Binder edits against a Streptomyces F420-dependent oxidoreductase

A tryptophan on a helix is the landmark of this site, which lies on a PPOX class F420-dependent oxidoreductase from an unclassified Streptomyces. Arginines and other hydrophobic side chains make up much of the surrounding surface.

Target sequence: MMPEEVRRSRYISLTTFRKNGTGVPTPVWHAVEGDQLFVLSRDDAWKIKRLRNDPRVEVAVCDLRGNVAEGAERYAGTGRLVEGEELSRIRRMLYRKYTWQYWLTDVPAMIFRRGKRPHAGIVVTL

Starting binder: DPLDFYIVFYSTLLNIAYEILKNKGKSKEEILKMLEGILEAALQMVQINGDDDEYKEFSKIIDKKYQKVVKKVLQ

The two are predicted to dock like this:
Amino acid sequence: MMPEEVRRSRYISLTTFRKNGTGVPTPVWHAVEGDQLFVLSRDDAWKIKRLRNDPRVEVAVCDLRGNVAEGAERYAGTGRLVEGEELSRIRRMLYRKYTWQYWLTDVPAMIFRRGKRPHAGIVVTL
Amino acid sequence: DPLDFYIVFYSTLLNIAYEILKNKGKSKEEILKMLEGILEAALQMVQINGDDDEYKEFSKIIDKKYQKVVKKVLQ
């Protein structure tokens, strides 16, 4: 069941895990639909590699810099990697949520497409 | 280096947004909200399109650029 604070927030701290069990939090944009949470990442980012090895995640509401308030609830879940149409759908969800700000992320990256790596989508179930 | 381009792109955008909104007579609160919105997009651009090391380096630099513009708003 998707916590309302997570549904409403602009950012979440998404924690993925190294093989030794160490959690690595990253502040991400996310969209929520039903009881699932959706994230976009470069497909060779460390968070993607960690998810291939260990599908566990933790989610917490954070600010734009990734700061989580003391005492904030942390939600355990699993992350599934997606591509193709599911990935395209995630891009559309992010466009709807972040509007002009998403355009600001997309435009400079498109200018440097020669060096750009493909994306992966992350579908989180809490 | 794409990281240098991103830094220049968003730093320039922060300064242009400040000048435009100031000249339109927008309130300090309105200007700060726009600057924060640009910072959000910059940080997430590298989170989506970069790796962890690129994010760490970029976030430190762009946050410093952002704070310089915020200082102009508040003086």

The binder has 75 residues in three helices, and the second helix meets that tryptophan, target Trp100. However plausible they look, all structures and binding effects here are computed, not measured. Each mutant is compared with the baseline, the best design so far, and edits are always to the binder.

Mutant 1. Changing glutamate 54 to tyrosine is predicted to be neutral. The glutamate, in the third helix, forms a salt bridge with target Arg42, while the tyrosine finds no lasting partner. That bridge seems dispensable, and the starting design remains the baseline.

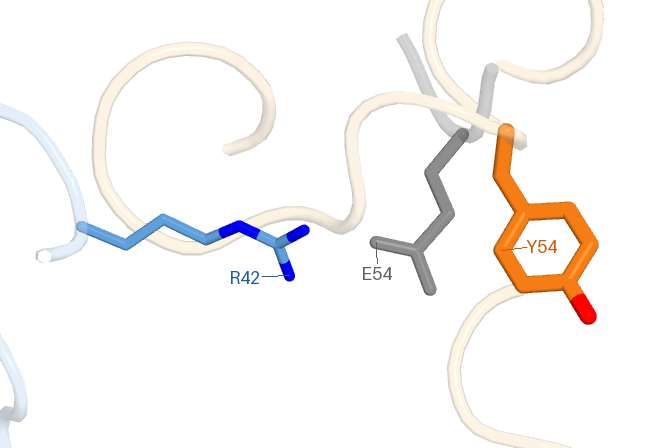
Glutamate 54 to tyrosine beside target Arg42, with the old side chain gray, the new one orange and target residues blue. In every panel, a dashed line is a polar contact in that particular model; the description keeps to bonds found in a majority of the models.

Mutant 2. Methionine 34 to phenylalanine with alanine 41 to isoleucine, both in the second helix, is disfavored by the calculation. Position 34 loses its hold on target Trp100. The isoleucine keeps alanine's contacts with target Gln101 and Leu104 and adds Trp100 and Thr105. The extra bulk may fit poorly, but either edit could be responsible.

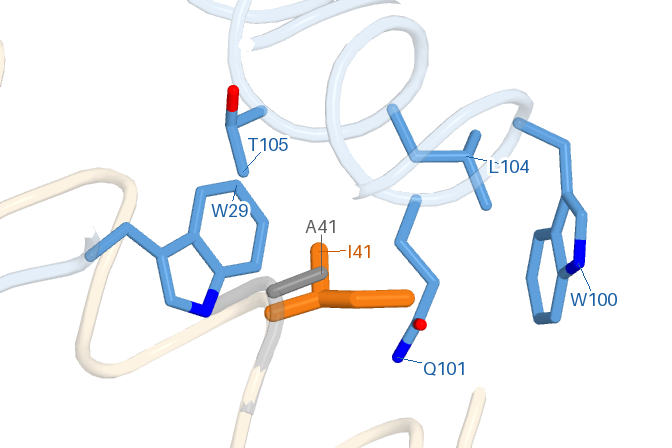
Alanine 41 to isoleucine among target Trp100, Gln101, Leu104 and Thr105.

Mutant 3. Glutamate 40 to isoleucine with aspartate 63 to tyrosine is predicted to be strongly deleterious. Glu40, in the second helix, pairs with target Arg10 and hydrogen-bonds to target Tyr11 and Gln101; isoleucine only rests against target Tyr11 and Trp29. In the third helix, Tyr63 touches target Arg65 where aspartate made a salt bridge. Removing acids from beside arginines is the likely cost.

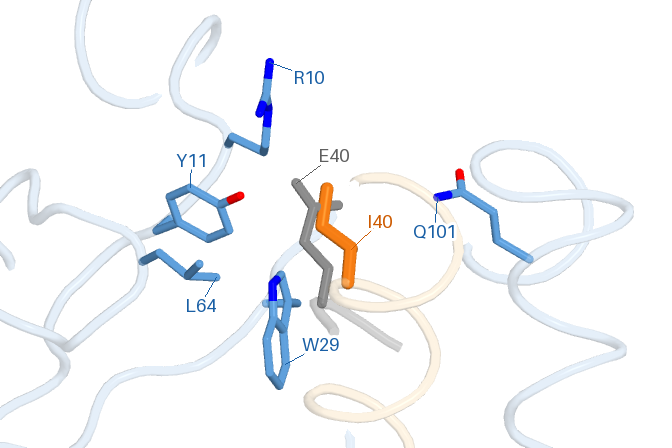
Glutamate 40 to isoleucine near target Arg10, Tyr11, Trp29 and Gln101.

Mutant 4. Phenylalanine 5 to valine with glutamine 47 to tryptophan comes out neutral in the prediction. In the first helix, valine still reaches target Phe112 but not Pro108. In the second, tryptophan keeps the hydrogen bond to the backbone of target Pro27, exchanging contacts with target Val28 and Lys47 for packing against Thr26 and Pro27. Gains and losses may cancel.

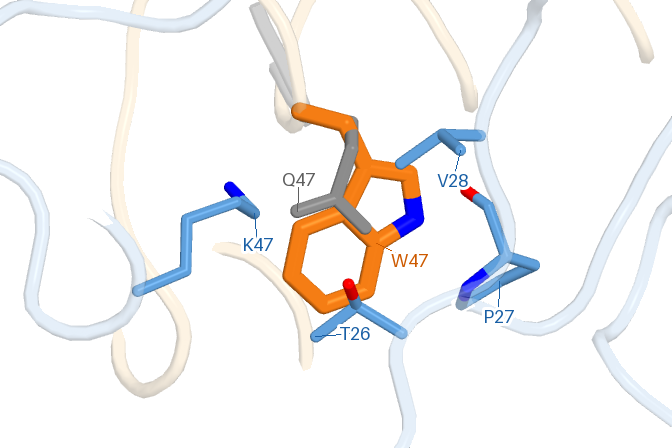
Glutamine 47 to tryptophan with target Thr26, Pro27, Val28 and Lys47.

Mutant 5. Pairing tyrosine 10 to glutamine with leucine 39 to lysine is predicted to be deleterious. Glutamine preserves the hydrogen bond to the backbone of target Leu104, but not the ring's packing against Leu104 and Pro108. Lysine gives up leucine's contact with target Leu64 and brings positive charge near target Arg65. Both changes plausibly hurt.

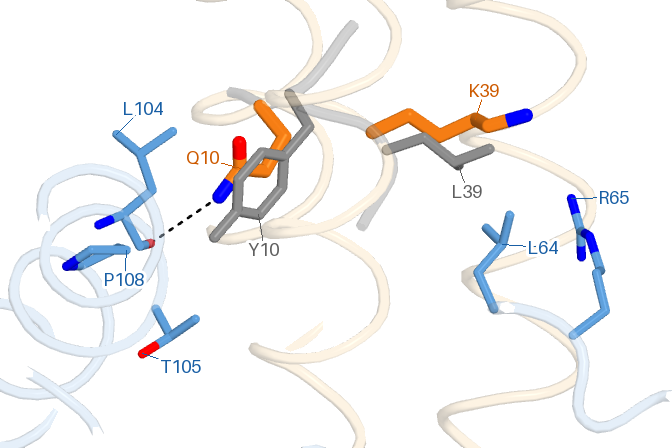
Tyrosine 10 to glutamine and leucine 39 to lysine, with target Leu64, Arg65, Leu104 and Pro108.

Mutant 6. Tyrosine 6 to isoleucine is neither favored nor disfavored by the calculation. The tyrosine spans target Pro108, Ala109 and Phe112, whereas isoleucine retains only Phe112. An aromatic ring appears optional at this first-helix position.

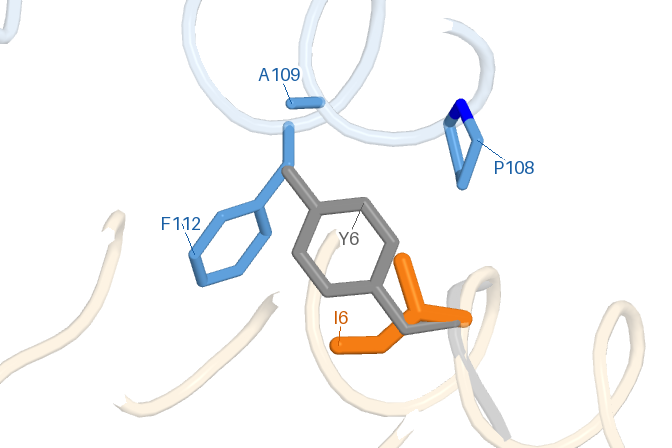
Tyrosine 6 to isoleucine beside target Pro108, Ala109 and Phe112.

Mutant 7. Serine 11 to aspartate is predicted to be neutral. Neither side chain, on the first helix, keeps contact with the target, so the added charge presumably has nothing to pair with.

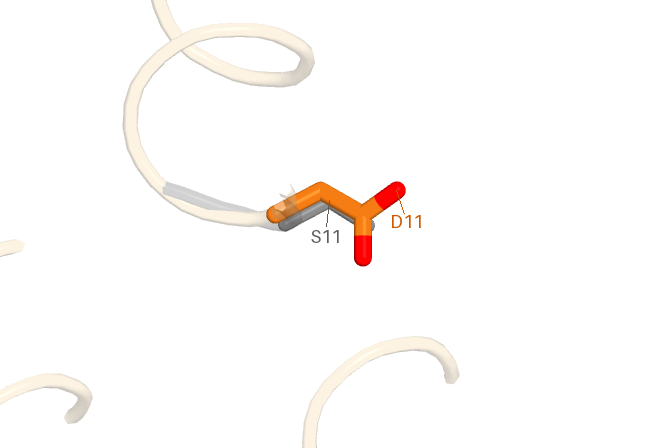
Serine 11 to aspartate, with no target residue near enough to draw.

Mutant 8. Leucine 13 to histidine with leucine 43 to glutamate is disfavored by the calculation. Histidine still meets target Leu104, but glutamate only grazes target Leu64, which Leu43 lies against. Each edit puts a polar group opposite a leucine, probably a poor match. The starting design is still the baseline.

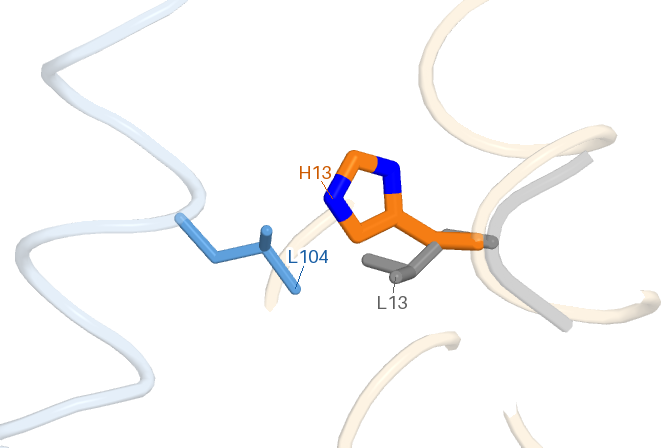
Leucine 13 to histidine against target Leu104.

Mutant 9. Proline 2 to glutamate with asparagine 49 to histidine is predicted to be beneficial. Glu2 keeps proline's contact with target Phe112 and adds salt bridges to target Arg113 and Arg117. His49, ending the second helix, retains contact with target Ala109 and the hydrogen bond to His119. It loses a backbone bond to target Arg42, but bonds to target Asp106 and the Thr105 backbone and reaches Lys116. The credit cannot be divided here, and both edits enter the baseline.

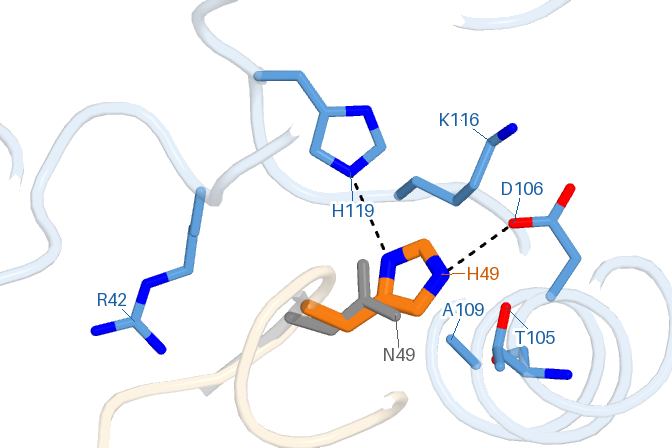
Asparagine 49 to histidine among target Arg42, Thr105, Asp106, Ala109, Lys116 and His119.

Mutant 10. For glycine 37 to lysine, the predicted effect is neutral. The backbone hydrogen bond to target Gln101 survives, and the new side chain lies along target Trp100 and Gln101, while binder Ala41 loses touch with Gln101. There seems to be room here but little to gain, and glycine stays.

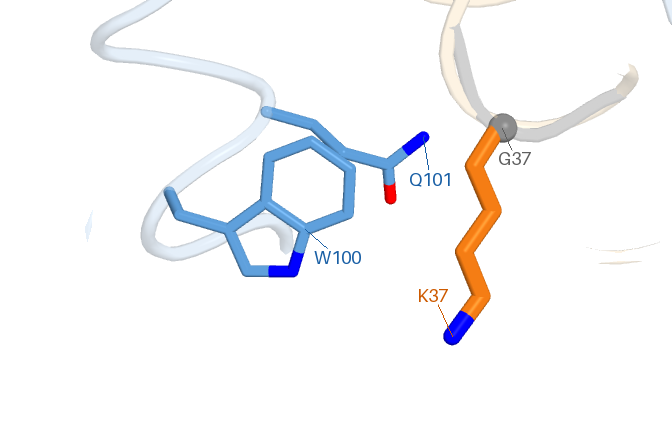
Glycine 37 to lysine beside target Trp100 and Gln101.

Mutant 11. Leucine 43 to lysine with glutamine 47 to histidine is predicted to be deleterious. Lysine still touches target Leu64 but puts its charge near target Arg65. Histidine trades target Val28 and a side-chain bond to Lys47 for Thr26 and Pro27. Since tryptophan at 47 was tolerated in another pairing, repulsion at 43 is the likelier cause, though untested alone.

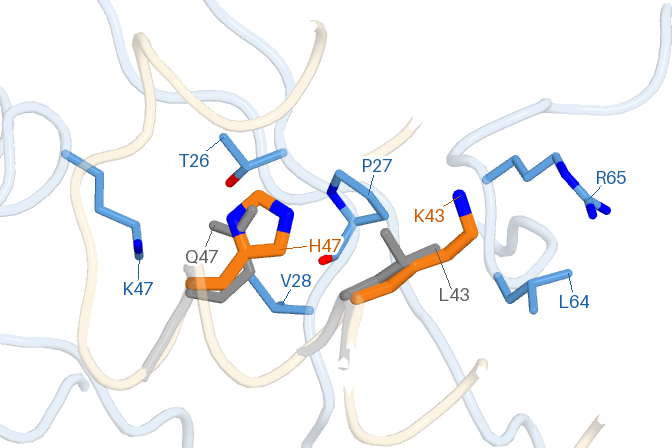
Glutamine 47 to histidine and leucine 43 to lysine, with target Thr26, Pro27, Lys47, Leu64 and Arg65.

Mutant 12. The combination of glutamate 2 to alanine and aspartate 63 to glutamate is disfavored by the calculation. Alanine keeps target Phe112 but cannot pair with Arg113 or Arg117. Glu63 preserves the salt bridge to target Arg65, so suspicion falls on position 2.

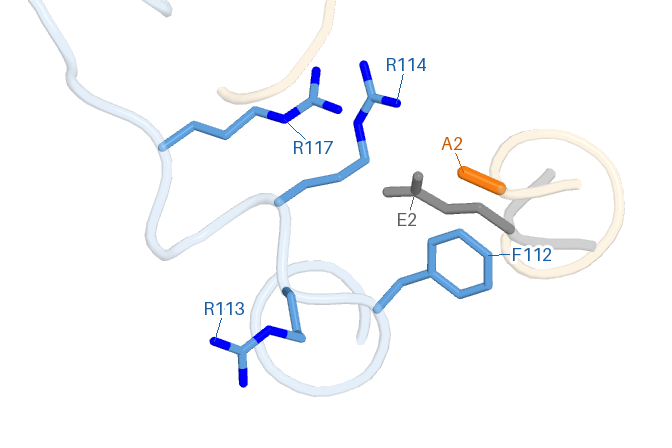
Glutamate 2 to alanine near target Phe112, Arg113 and Arg117.

Mutant 13. Aspartate 51 to asparagine, in the loop after the second helix, is predicted to be deleterious. Both residues hydrogen-bond to the backbone of target Trp46, and packing merely shifts from target Ala45 to Trp46. The contacts do not explain the loss, though negative charge may suit this basic neighborhood.

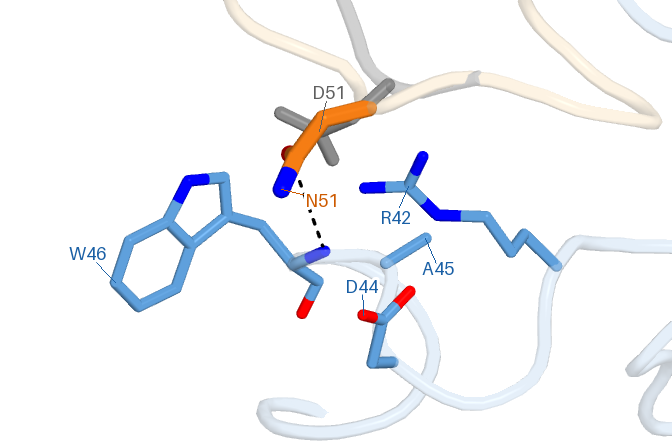
Aspartate 51 to asparagine with target Arg42, Ala45 and Trp46.

Mutant 14. Glutamate 40 to glutamine with aspartate 51 to glutamate is disfavored by the calculation. Glutamine keeps the hydrogen bonds to target Tyr11 and Gln101 but loses the Arg10 salt bridge and the contacts with Trp29. Glu51 leaves the target's Trp46 backbone to pair with Arg42, which brings it near the like charge of target Asp44. Either edit could account for the decline.

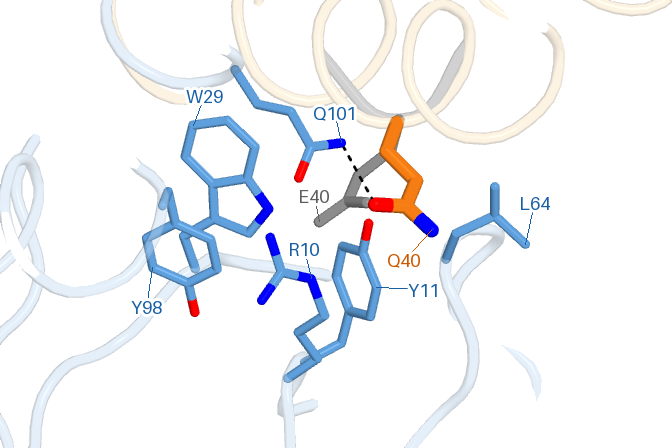
Glutamate 40 to glutamine among target Arg10, Tyr11, Trp29 and Gln101.

Mutant 15. Methionine 45 to alanine, in the second helix, is favored by the calculation. Both side chains touch target Thr105, so the local contact offers no explanation. Nearby, binder Gln47 and His49 regain hydrogen bonds to target Pro27 and Arg42, although some packing by binder Ile48 and His49 is lost. A smaller residue may let the helix settle better. Ala45 joins the baseline.

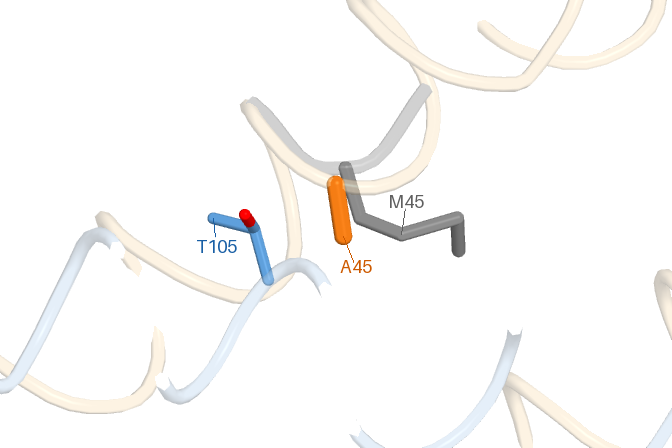
Methionine 45 to alanine against target Thr105.

Mutant 16. Glutamate 2 to leucine is predicted to be deleterious. Leucine keeps target Phe112 but loses Arg113 and Arg117, with no other contact changing. This single edit supports the inference that the acid matters, as the alanine variant suggested.

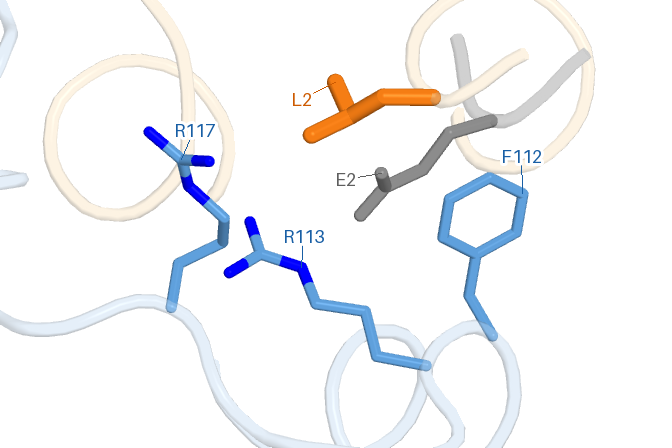
Glutamate 2 to leucine near target Phe112, Arg113 and Arg117.

Mutant 17. Tyrosine 6 to phenylalanine is neutral by the calculation. Either ring covers target Pro108 and Ala109, so the hydroxyl appears to add little. Tyrosine is retained.

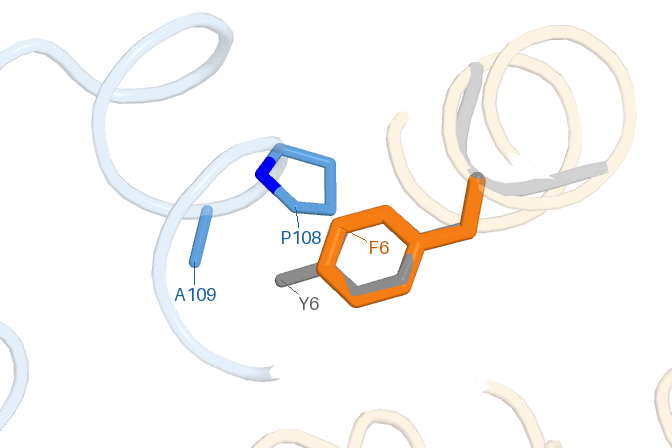
Tyrosine 6 to phenylalanine beside target Pro108 and Ala109.

Mutant 18. The prediction for glutamate 40 to asparagine is deleterious. The shorter amide hydrogen-bonds to target Trp29 but loses the Arg10 salt bridge and the bonds to Tyr11 and Gln101. Made alone, this edit suggests that glutamate's charge and reach also mattered in the isoleucine and glutamine variants.

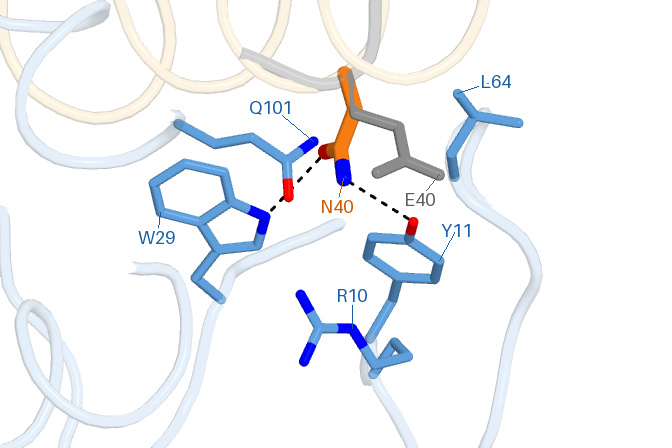
Glutamate 40 to asparagine among target Arg10, Tyr11, Trp29 and Gln101.

Mutant 19. Aspartate 52 to serine, at the start of the third helix, is disfavored by the calculation. Aspartate lies against target Trp46 and pairs with Arg50, whereas serine only brushes target Thr26 and Lys47. Binder Glu2 also loses its bridge to target Arg117, so the cost may not be wholly local.

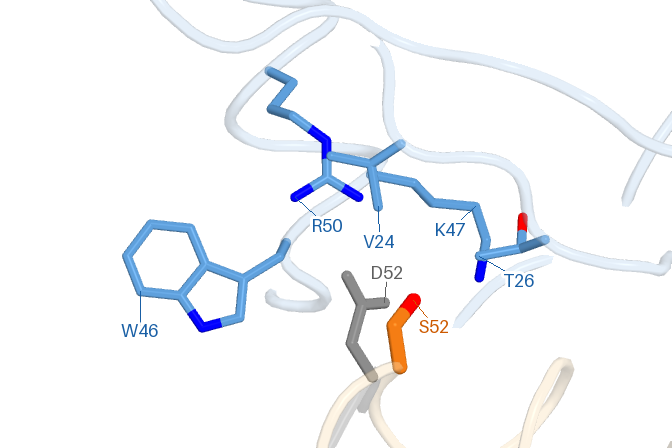
Aspartate 52 to serine with target Thr26, Trp46, Lys47 and Arg50.

The best design is mutant 15, carrying proline 2 to glutamate, methionine 45 to alanine and asparagine 49 to histidine. It is predicted to be far better than the start, with a confidently modelled interface.

Final binder: DELDFYIVFYSTLLNIAYEILKNKGKSKEEILKMLEGILEAALQAVQIHGDDDEYKEFSKIIDKKYQKVVKKVLQ

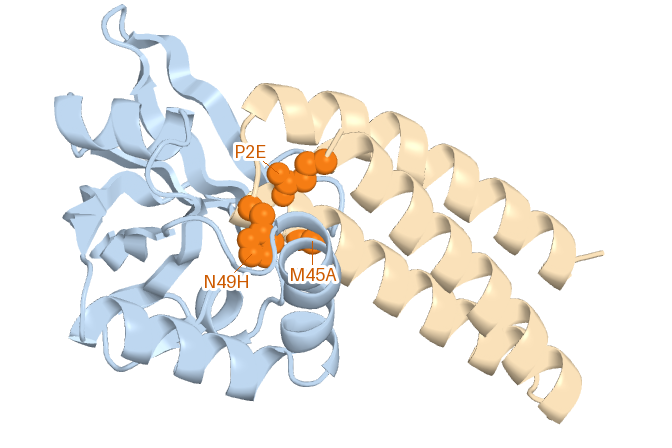
The final complex, with the target pale blue, the binder pale orange and side chains that differ from the start as orange spheres.

The predictions favor acids facing this target's arginines: binder Glu2 at Arg113 and Arg117, Glu40 at Arg10, and Asp52 at Arg50. They also prefer aspartate at binder position 51 and a small residue at 45. Binder His49 looks well suited to target Asp106 and His119, though it was never tested alone.

Paired edits give weaker support for keeping binder Tyr10 and Leu13 against target Leu104, Met34 against Trp100, and Leu39 and Leu43 against Leu64. Binder Gln44 and Ile48 engage the target's backbone but were never varied, while positions 6, 11, 37 and 54 tolerate the changes tried. The calculations argue against neutralizing binder positions 2, 40, 51 or 52 and, less firmly, against polar replacements for the interface leucines or positive charge near target Arg65.